Biochemist: The target is a DUF3846 domain-containing protein from Bacillota.

Target sequence: MSYDIHITRAEFWIDDEDPITLEEIERLVKPLPQGFSIDRTGIVTATGPQGQTLSAEVGPYLVYEDQEDKDSRICIYFDEESGPWFRACDEKYMLPVIELADMLHAKVQGDEDEIYTKEAVLKGG

Starting minibinder sequence: PEFIVIMYTKDRRKAARAFMFFLDLFEDEEFQKLNPNMDVIIGFDDEGRLVITIKVDKDVDLFEEWFDELAEEVNVDEYEVEELPN

The two are predicted to dock like this:
Amino acid sequence: MSYDIHITRAEFWIDDEDPITLEEIERLVKPLPQGFSIDRTGIVTATGPQGQTLSAEVGPYLVYEDQEDKDSRICIYFDEESGPWFRACDEKYMLPVIELADMLHAKVQGDEDEIYTKEAVLKGG
Amino acid sequence: PEFIVIMYTKDRRKAARAFMFFLDLFEDEEFQKLNPNMDVIIGFDDEGRLVITIKVDKDVDLFEEWFDELAEEVNVDEYEVEELPN
């Protein structure tokens, strides 16, 4: 099934009672690191491999993308109860998000409580 | 036909989870074998409940198990399906 990754200051993301918000990121991280931007339309769209169309009102969200590598794109959605989250991807693409989390004094934690660190990602490559 | 799936949740955060559910579904092998011509719009009704509007060239019964899976993904016990006229 799906596996999601969270940015949290709590020991466990599911127990986070003061989740990081997009407004907090905007206030604390100025300017946003290279590759990050905010989609303020709050609408995501996609096309399926057989031509299906899909759109959703998800609210403003954070995007990372290296324009030189389309596979690097990460969309971070904001959950009012558990905070920022994104769908798991190859660990090598997570480094910019881990660095953002460090700037927020937070960690990157998967659904099963695993911690993703800059050291682990660089060594596991 | 066009139908509406109403998930009995007012948690607006569930829209992104529903979006990712359909992205995964479009890559599913059984779904691809069915090859439906499907358009999906995820939003909210006037009461703030999560509403998935689906326009598709197949009978709604073919998607029933996937709607059950969607309900689990957005963590609701109950959902309603309404087929629109025409």

Structural biologist: All structures and binding effects here are computed estimates that experiments would have to confirm.

Biochemist: The first trial changes the binder's Leu23 to Phe in helix 1 and Ile41 to Met in strand 2. Leu23 grazes the target's Ala46 and Leu54, and Ile41 its Ser55. I only have budget for improved binding. Does this qualify?

Structural biologist: It doesn't; predicted binding is flat, so the starting design stays. Phe23 settles against Ala46 and Met41 remains peripheral. The extra packing apparently adds little.

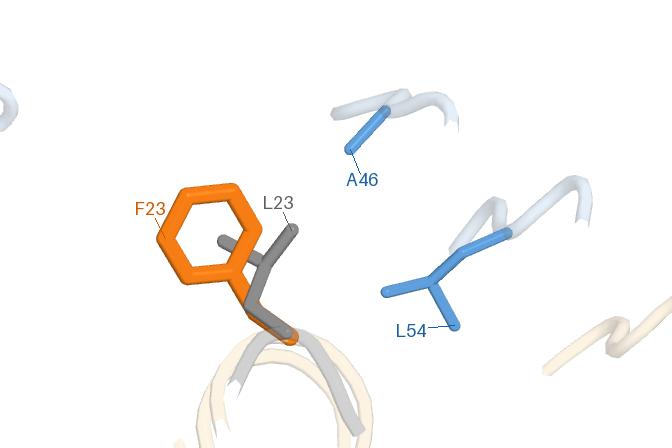
Leu23 to Phe near the target's Ala46 and Leu54, with the old side chain gray, the new one orange and target residues blue. Here and below, any dashes link polar atoms that lie close in one sampled model; a bond that most other predictions lack is treated as absent in the text.

Biochemist: Next come Phe19 to Ile and Phe22 to Val, in helix 1. Phe19 covers the target's Val44, Thr45, Ala46, Leu54 and Ala56, and Phe22 meets Leu54. Which direction does binding move?

Structural biologist: Sharply downward, in the prediction. The binder shifts, Ile19 lands on the target's Val58, and Val22 has no stable partner. These smaller, branched side chains probably cannot cover the hydrophobic patch.

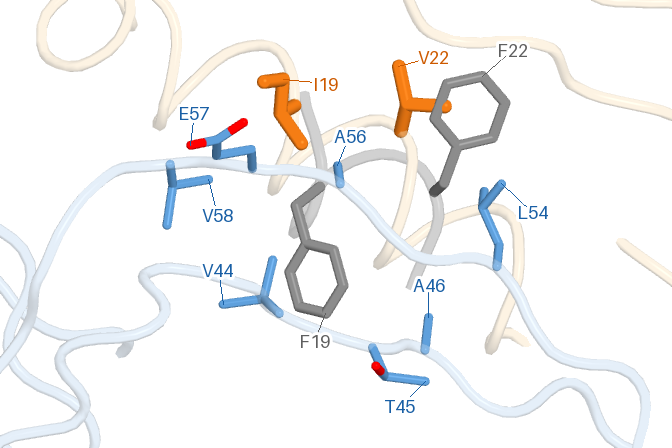
Phe19 to Ile and Phe22 to Val, with target residues including Val44, Leu54 and Val58.

Biochemist: What happens with Arg13 to Phe and Phe19 to Gly? Arg13, in a binder loop, forms salt bridges with the target's Asp79 and Glu81, while Phe19 fills that patch.

Structural biologist: Binding likely goes down. Phe13 rests on the target's Phe78 and Glu80 without pairing charges, and Gly19 hardly reaches Leu54. Either loss could be responsible.

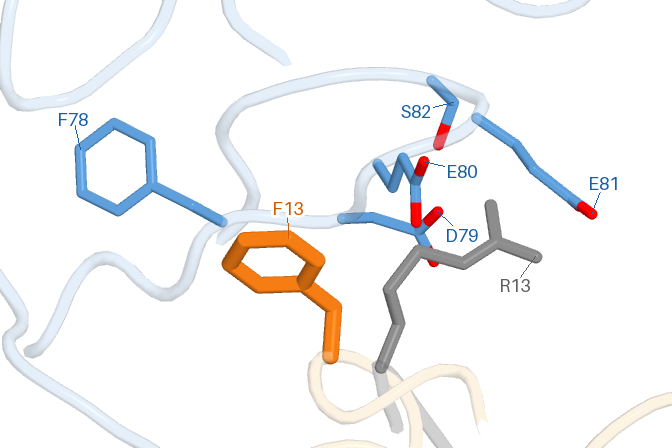
Arg13 to Phe beside the target's Phe78, Asp79, Glu80 and Glu81.

Biochemist: Is binding lower or higher after Ala16 to Glu and Gly43 to Tyr? Ala16, in helix 1, nestles against the target's Val58, Tyr77 and Trp85. Gly43, in strand 2, skims its Glu57.

Structural biologist: Lower, as modelled. Both positions keep the same neighbors, so contacts alone don't explain it. A carboxylate may be costly in the hydrophobic niche around position 16.

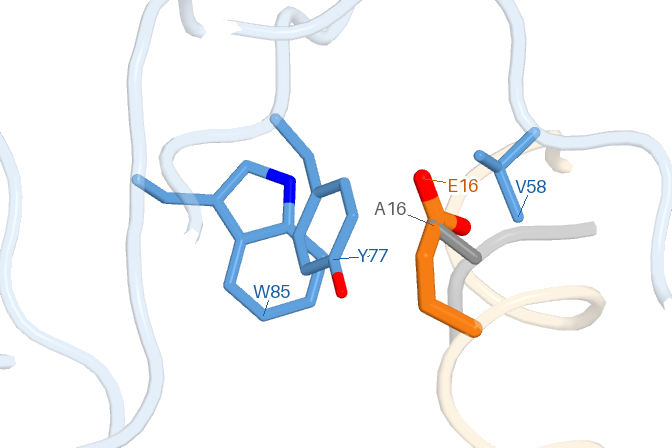
Ala16 to Glu among the target's Val58, Tyr77 and Trp85.

Biochemist: Would Arg13 to Asn with Ile42 to Lys earn a place in my budget? Arg13 has its salt bridges. Ile42, in strand 2, lies against the target's Leu54 and Ala56 and makes backbone hydrogen bonds to Ser55 and Glu57.

Structural biologist: No; predicted binding falls steeply. The binder moves, both new residues make only glancing contact, and the salt bridges and those backbone bonds disappear. Lysine probably suits the nonpolar surface poorly, and neutral asparagine cannot replace arginine's charge.

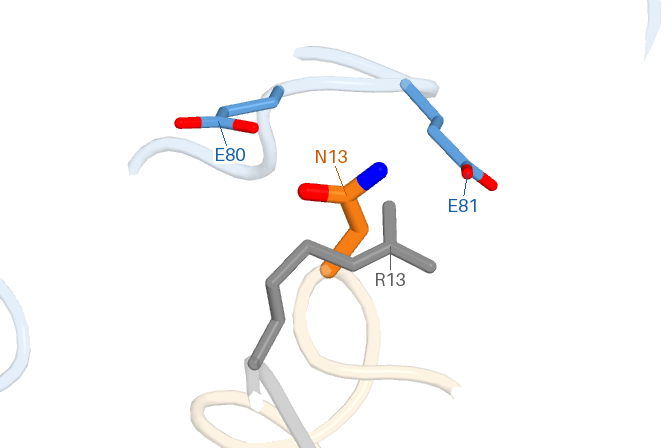
Arg13 to Asn near the target's Glu80 and Glu81, with the old binder laid onto the new pose.

Biochemist: Which way does binding go with Asp39 to Glu and Gly43 to Phe? Asp39, in strand 2, hydrogen-bonds to the target's Thr53, and Gly43 skims Glu57.

Structural biologist: Downward, by the prediction. The longer Glu39 loses the hydrogen bond, and Phe43 gains no real contact. The binder's Arg17 also leaves the target's Trp85. The cause could lie with either edit.

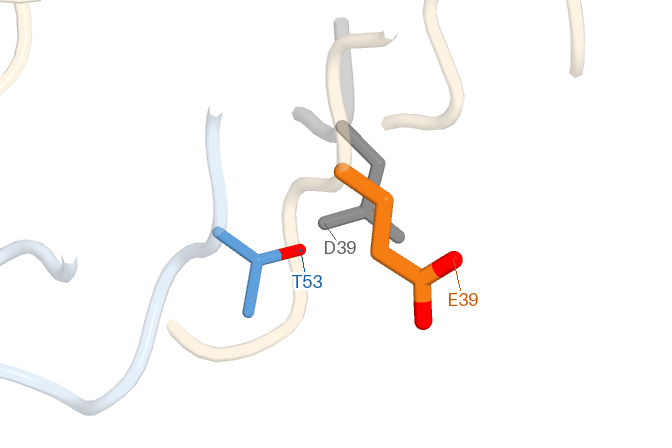
Asp39 to Glu beside the target's Thr53.

Biochemist: What becomes of binding with Phe19 to Lys and Phe31 to Arg? Phe19 occupies the hydrophobic patch, and Phe31, in helix 2, leans on the target's Gln52.

Structural biologist: It likely drops a long way. No reliable binding arrangement emerges, so I can't describe new contacts. Putting a charge on the patch is a plausible cause, though Arg31 may contribute.

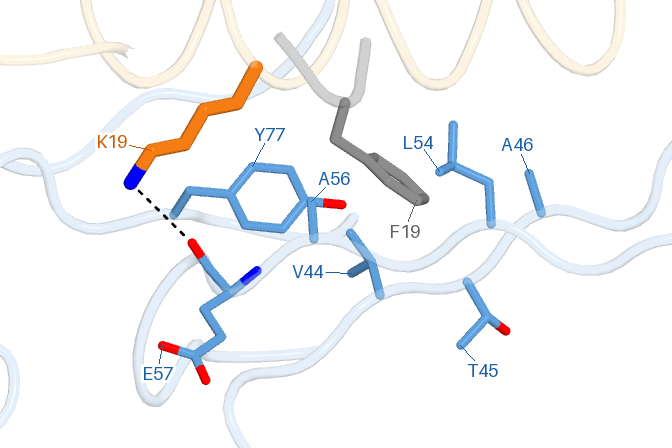
Phe19 to Lys, with target residues including Val44, Ala46, Leu54 and Ala56.

Biochemist: Is binding lower or higher after Ala16 to Tyr and Glu73 to Ser? Ala16 sits in its niche, and Glu73, in helix 3, lies near the target's like-charged Asp4.

Structural biologist: Much lower, as computed. Ser73 removes that apparent repulsion, but Tyr16 loses Val58, and the binder's Arg17 loses its salt bridge to Asp4. I suspect the ring is too large for the niche.

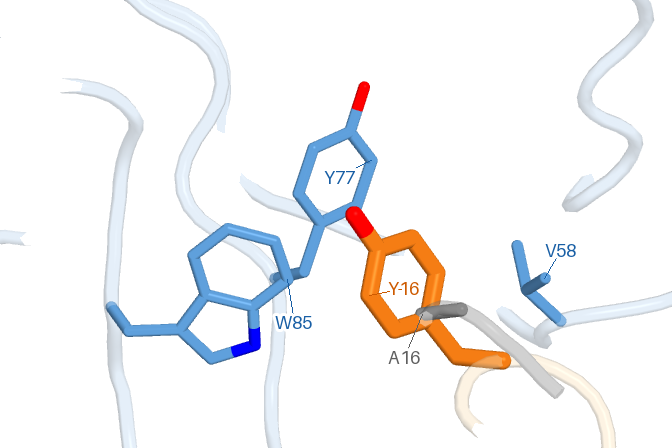
Ala16 to Tyr by the target's Val58, Tyr77 and Trp85.

Biochemist: Do Ala16 to Met and Ile42 to Gln qualify as an improvement? Ala16 meets Val58, Tyr77 and Trp85, while Ile42 pairs with the target's strand.

Structural biologist: They don't; expected binding is far weaker. Met16 keeps the same neighbors, but Gln42 loses the close packing and backbone bonds. As with lysine, a polar side chain there seems to loosen the strand pairing, though Met16 may also crowd its niche.

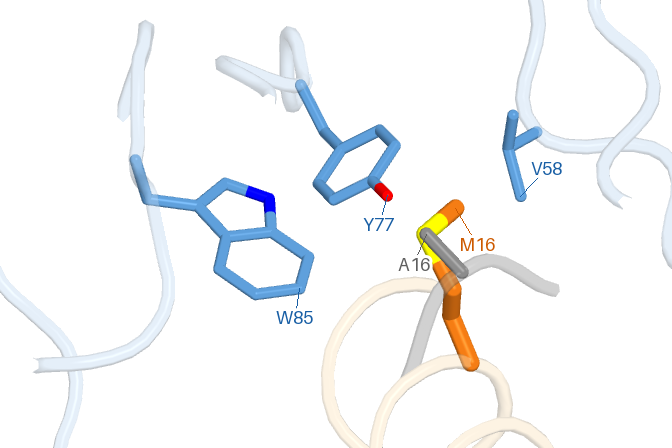
Ala16 to Met against the target's Val58, Tyr77 and Trp85.

Biochemist: Where does binding move with Glu27 to Asp and Asp39 to Glu? Glu27, in helix 1, rests on the target's Pro49, and Asp39 bonds to Thr53.

Structural biologist: Nowhere; the prediction stays flat. Both contacts fade, while the binder's Pro36 gains a backbone hydrogen bond to the target's Gln52. Neither old contact seems essential, which makes Phe43 the likelier culprit in the earlier trial with Glu39.

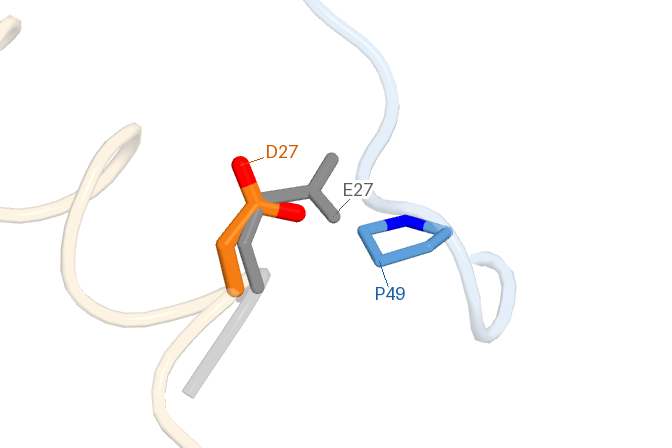
Glu27 to Asp near the target's Pro49.

Biochemist: What happens with Met20 to Glu and Glu27 to Gly? Met20, in helix 1, lies against the target's Trp85 and Arg87, and Glu27 against Pro49.

Structural biologist: Binding likely goes up, and this becomes the best design so far. Glu20 keeps those neighbors and adds hydrogen bonds to Tyr77 and Arg87, while Gly27 only brushes Pro49. The binder's Glu73 also forms a salt bridge with Arg87. An acid plausibly suits a site with a hydroxyl and a positive charge, although the edits aren't separated.

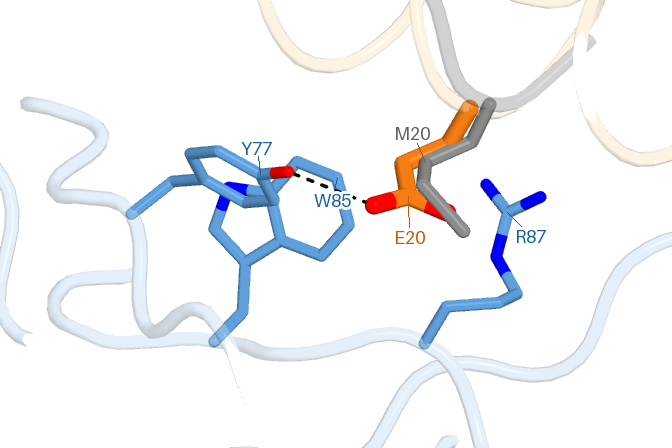
Met20 to Glu among the target's Tyr77, Trp85 and Arg87.

Biochemist: On that design, is binding lower or higher after Phe22 to Leu and Asp24 to Glu, both in helix 1? Phe22 touches the target's Leu54, and Asp24 forms a salt bridge with its Arg87.

Structural biologist: Higher, as predicted, so both edits join Glu20 and Gly27 in the best design so far. Leu22 still meets Leu54. Glu24 keeps the salt bridge and now also packs against Arg87, perhaps through its extra reach. The binder's Arg13 regains its bridges to Asp79 and Glu81. Either edit could account for the gain.

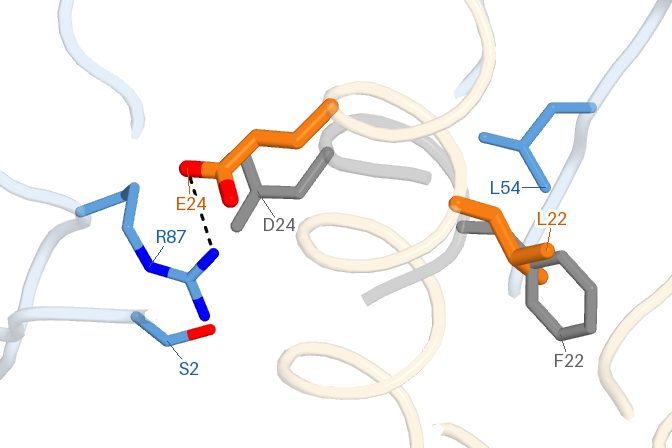
Asp24 to Glu and Phe22 to Leu, with the target's Arg87 and Leu54.

Biochemist: Should I spend my budget on Ala16 to Tyr with Glu20 to Ile? Ala16 is in its niche, and Glu20 bonds to Tyr77 and lies against Arg87.

Structural biologist: No; modelled binding is far below the best design so far. Tyr16 keeps the niche contacts, but Ile20 cannot make the hydrogen bond and scarcely reaches Arg87. Crowding and lost polar contact probably combine.

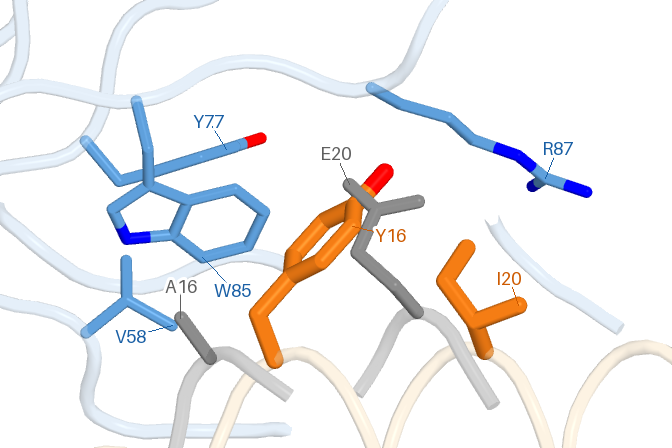
Ala16 to Tyr and Glu20 to Ile, with the target's Val58, Tyr77, Trp85 and Arg87.

Biochemist: Which direction does binding take with Ala16 to Val and Met38 to Tyr? Ala16 has its usual neighbors, and Met38, in strand 2, pairs backbones with the target's Thr53.

Structural biologist: Steeply downward, in the model. Val16 keeps its neighbors and Tyr38 adds packing on Gln52 and Thr53, yet the binder's Arg13 loses its salt bridges. Even valine may be too bulky at 16, though Tyr38 could share the blame.

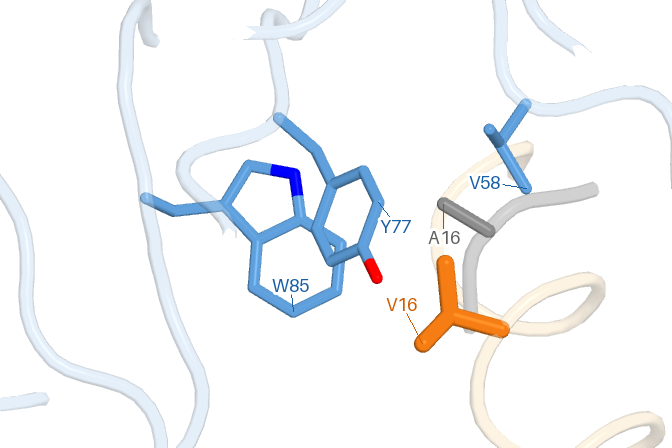
Ala16 to Val beside the target's Val58, Tyr77 and Trp85.

Biochemist: What happens to binding with Glu20 to Tyr and Met38 to His? Glu20 engages Tyr77 and Arg87, and Met38 pairs with Thr53.

Structural biologist: It likely falls a great deal. Tyr20 keeps the hydrogen bond to Tyr77 but offers Arg87 no negative charge. His38 loses the backbone pairing, and the binder's Phe26, Phe31 and Gln32 lose contacts nearby. Both changes could matter.

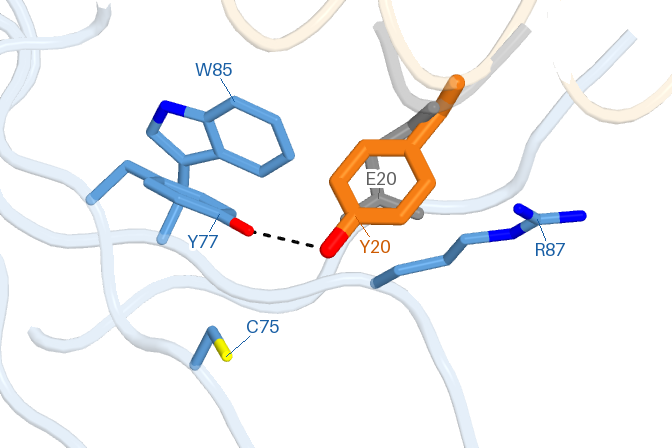
Glu20 to Tyr near the target's Tyr77, Trp85 and Arg87.

Biochemist: Is binding lower or higher after Gly43 to Lys and Phe44 to His, in strand 2? Gly43 skims the target's Glu57, and Phe44 rests on it.

Structural biologist: Neither; it is predicted to be essentially the same, so I don't carry them forward. Lys43 packs against Glu57 and His44 hydrogen-bonds to it. These contacts may merely replace interactions with water.

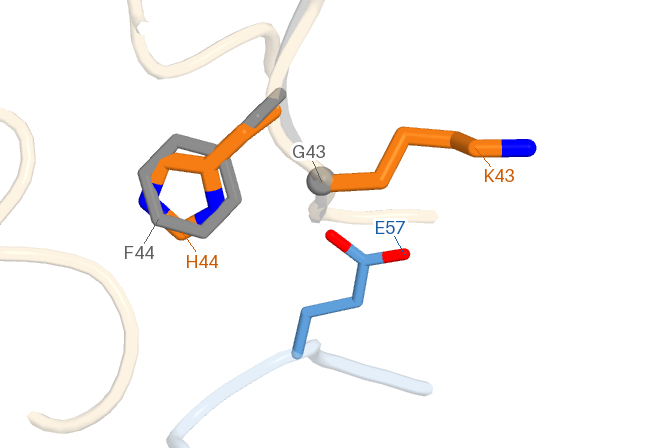
Phe44 to His and Gly43 to Lys around the target's Glu57.

Biochemist: Do Arg17 to Lys and Met38 to Leu qualify for the budget? Arg17, in helix 1, bridges the target's Asp4 and Asp79 and lies on Trp85. Met38 pairs with Thr53.

Structural biologist: They don't; expected binding is flat. Lys17 keeps Asp4 and Trp85 but loses Asp79, and Leu38 preserves the backbone pairing. Retaining a positive charge and a nonpolar, ring-free side chain seems sufficient.

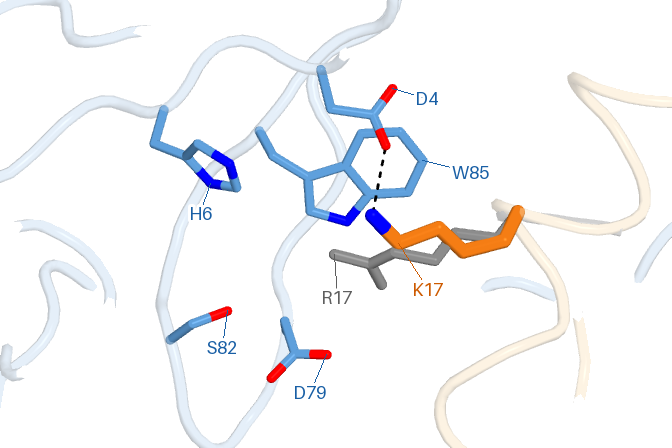
Arg17 to Lys, with target residues including Asp4, Asp79 and Trp85.

Biochemist: Which design is best overall?

Structural biologist: The one carrying Met20 to Glu, Phe22 to Leu, Asp24 to Glu and Glu27 to Gly. It is predicted to bind far better than the start.

Final sequence: PEFIVIMYTKDRRKAARAFEFLLELFGDEEFQKLNPNMDVIIGFDDEGRLVITIKVDKDVDLFEEWFDELAEEVNVDEYEVEELPN

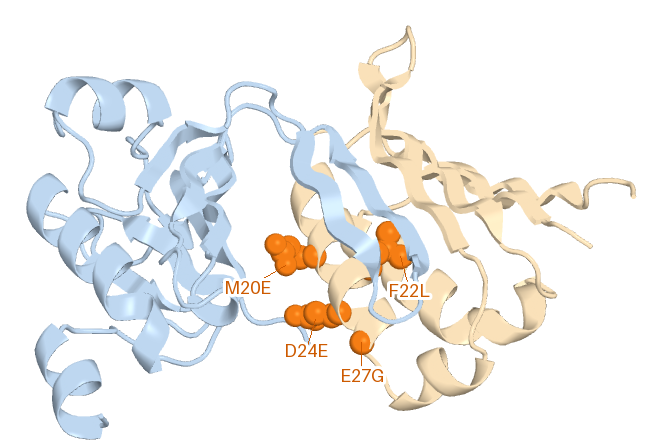
The whole final complex, with the target pale blue, the binder pale orange and the side chains that differ from the start as orange spheres.

Biochemist: So what does this target want from a binder?

Structural biologist: With the caution that edits came in pairs, the predictions favor a helix and a strand sharing the target's hydrophobic patch around Leu54. On the helix, they favor Phe19 over that patch, Leu22 beside it and a small Ala16 against Val58, Tyr77 and Trp85. On the strand, Met38, Val40 and Ile42 pair backbones with the target's Thr53, Ser55 and Glu57, and nonpolar side chains seem to suit them.

Around that core, they favor complementary charges: glutamates at binder positions 20 and 24 facing the target's Arg87, and positive residues at 13 and 17 facing its Asp4, Asp79 and Glu81. They disfavor enlarging Ala16, shrinking or charging Phe19, polar residues at 42, removing the acid at 20, and rings at 38 or 43.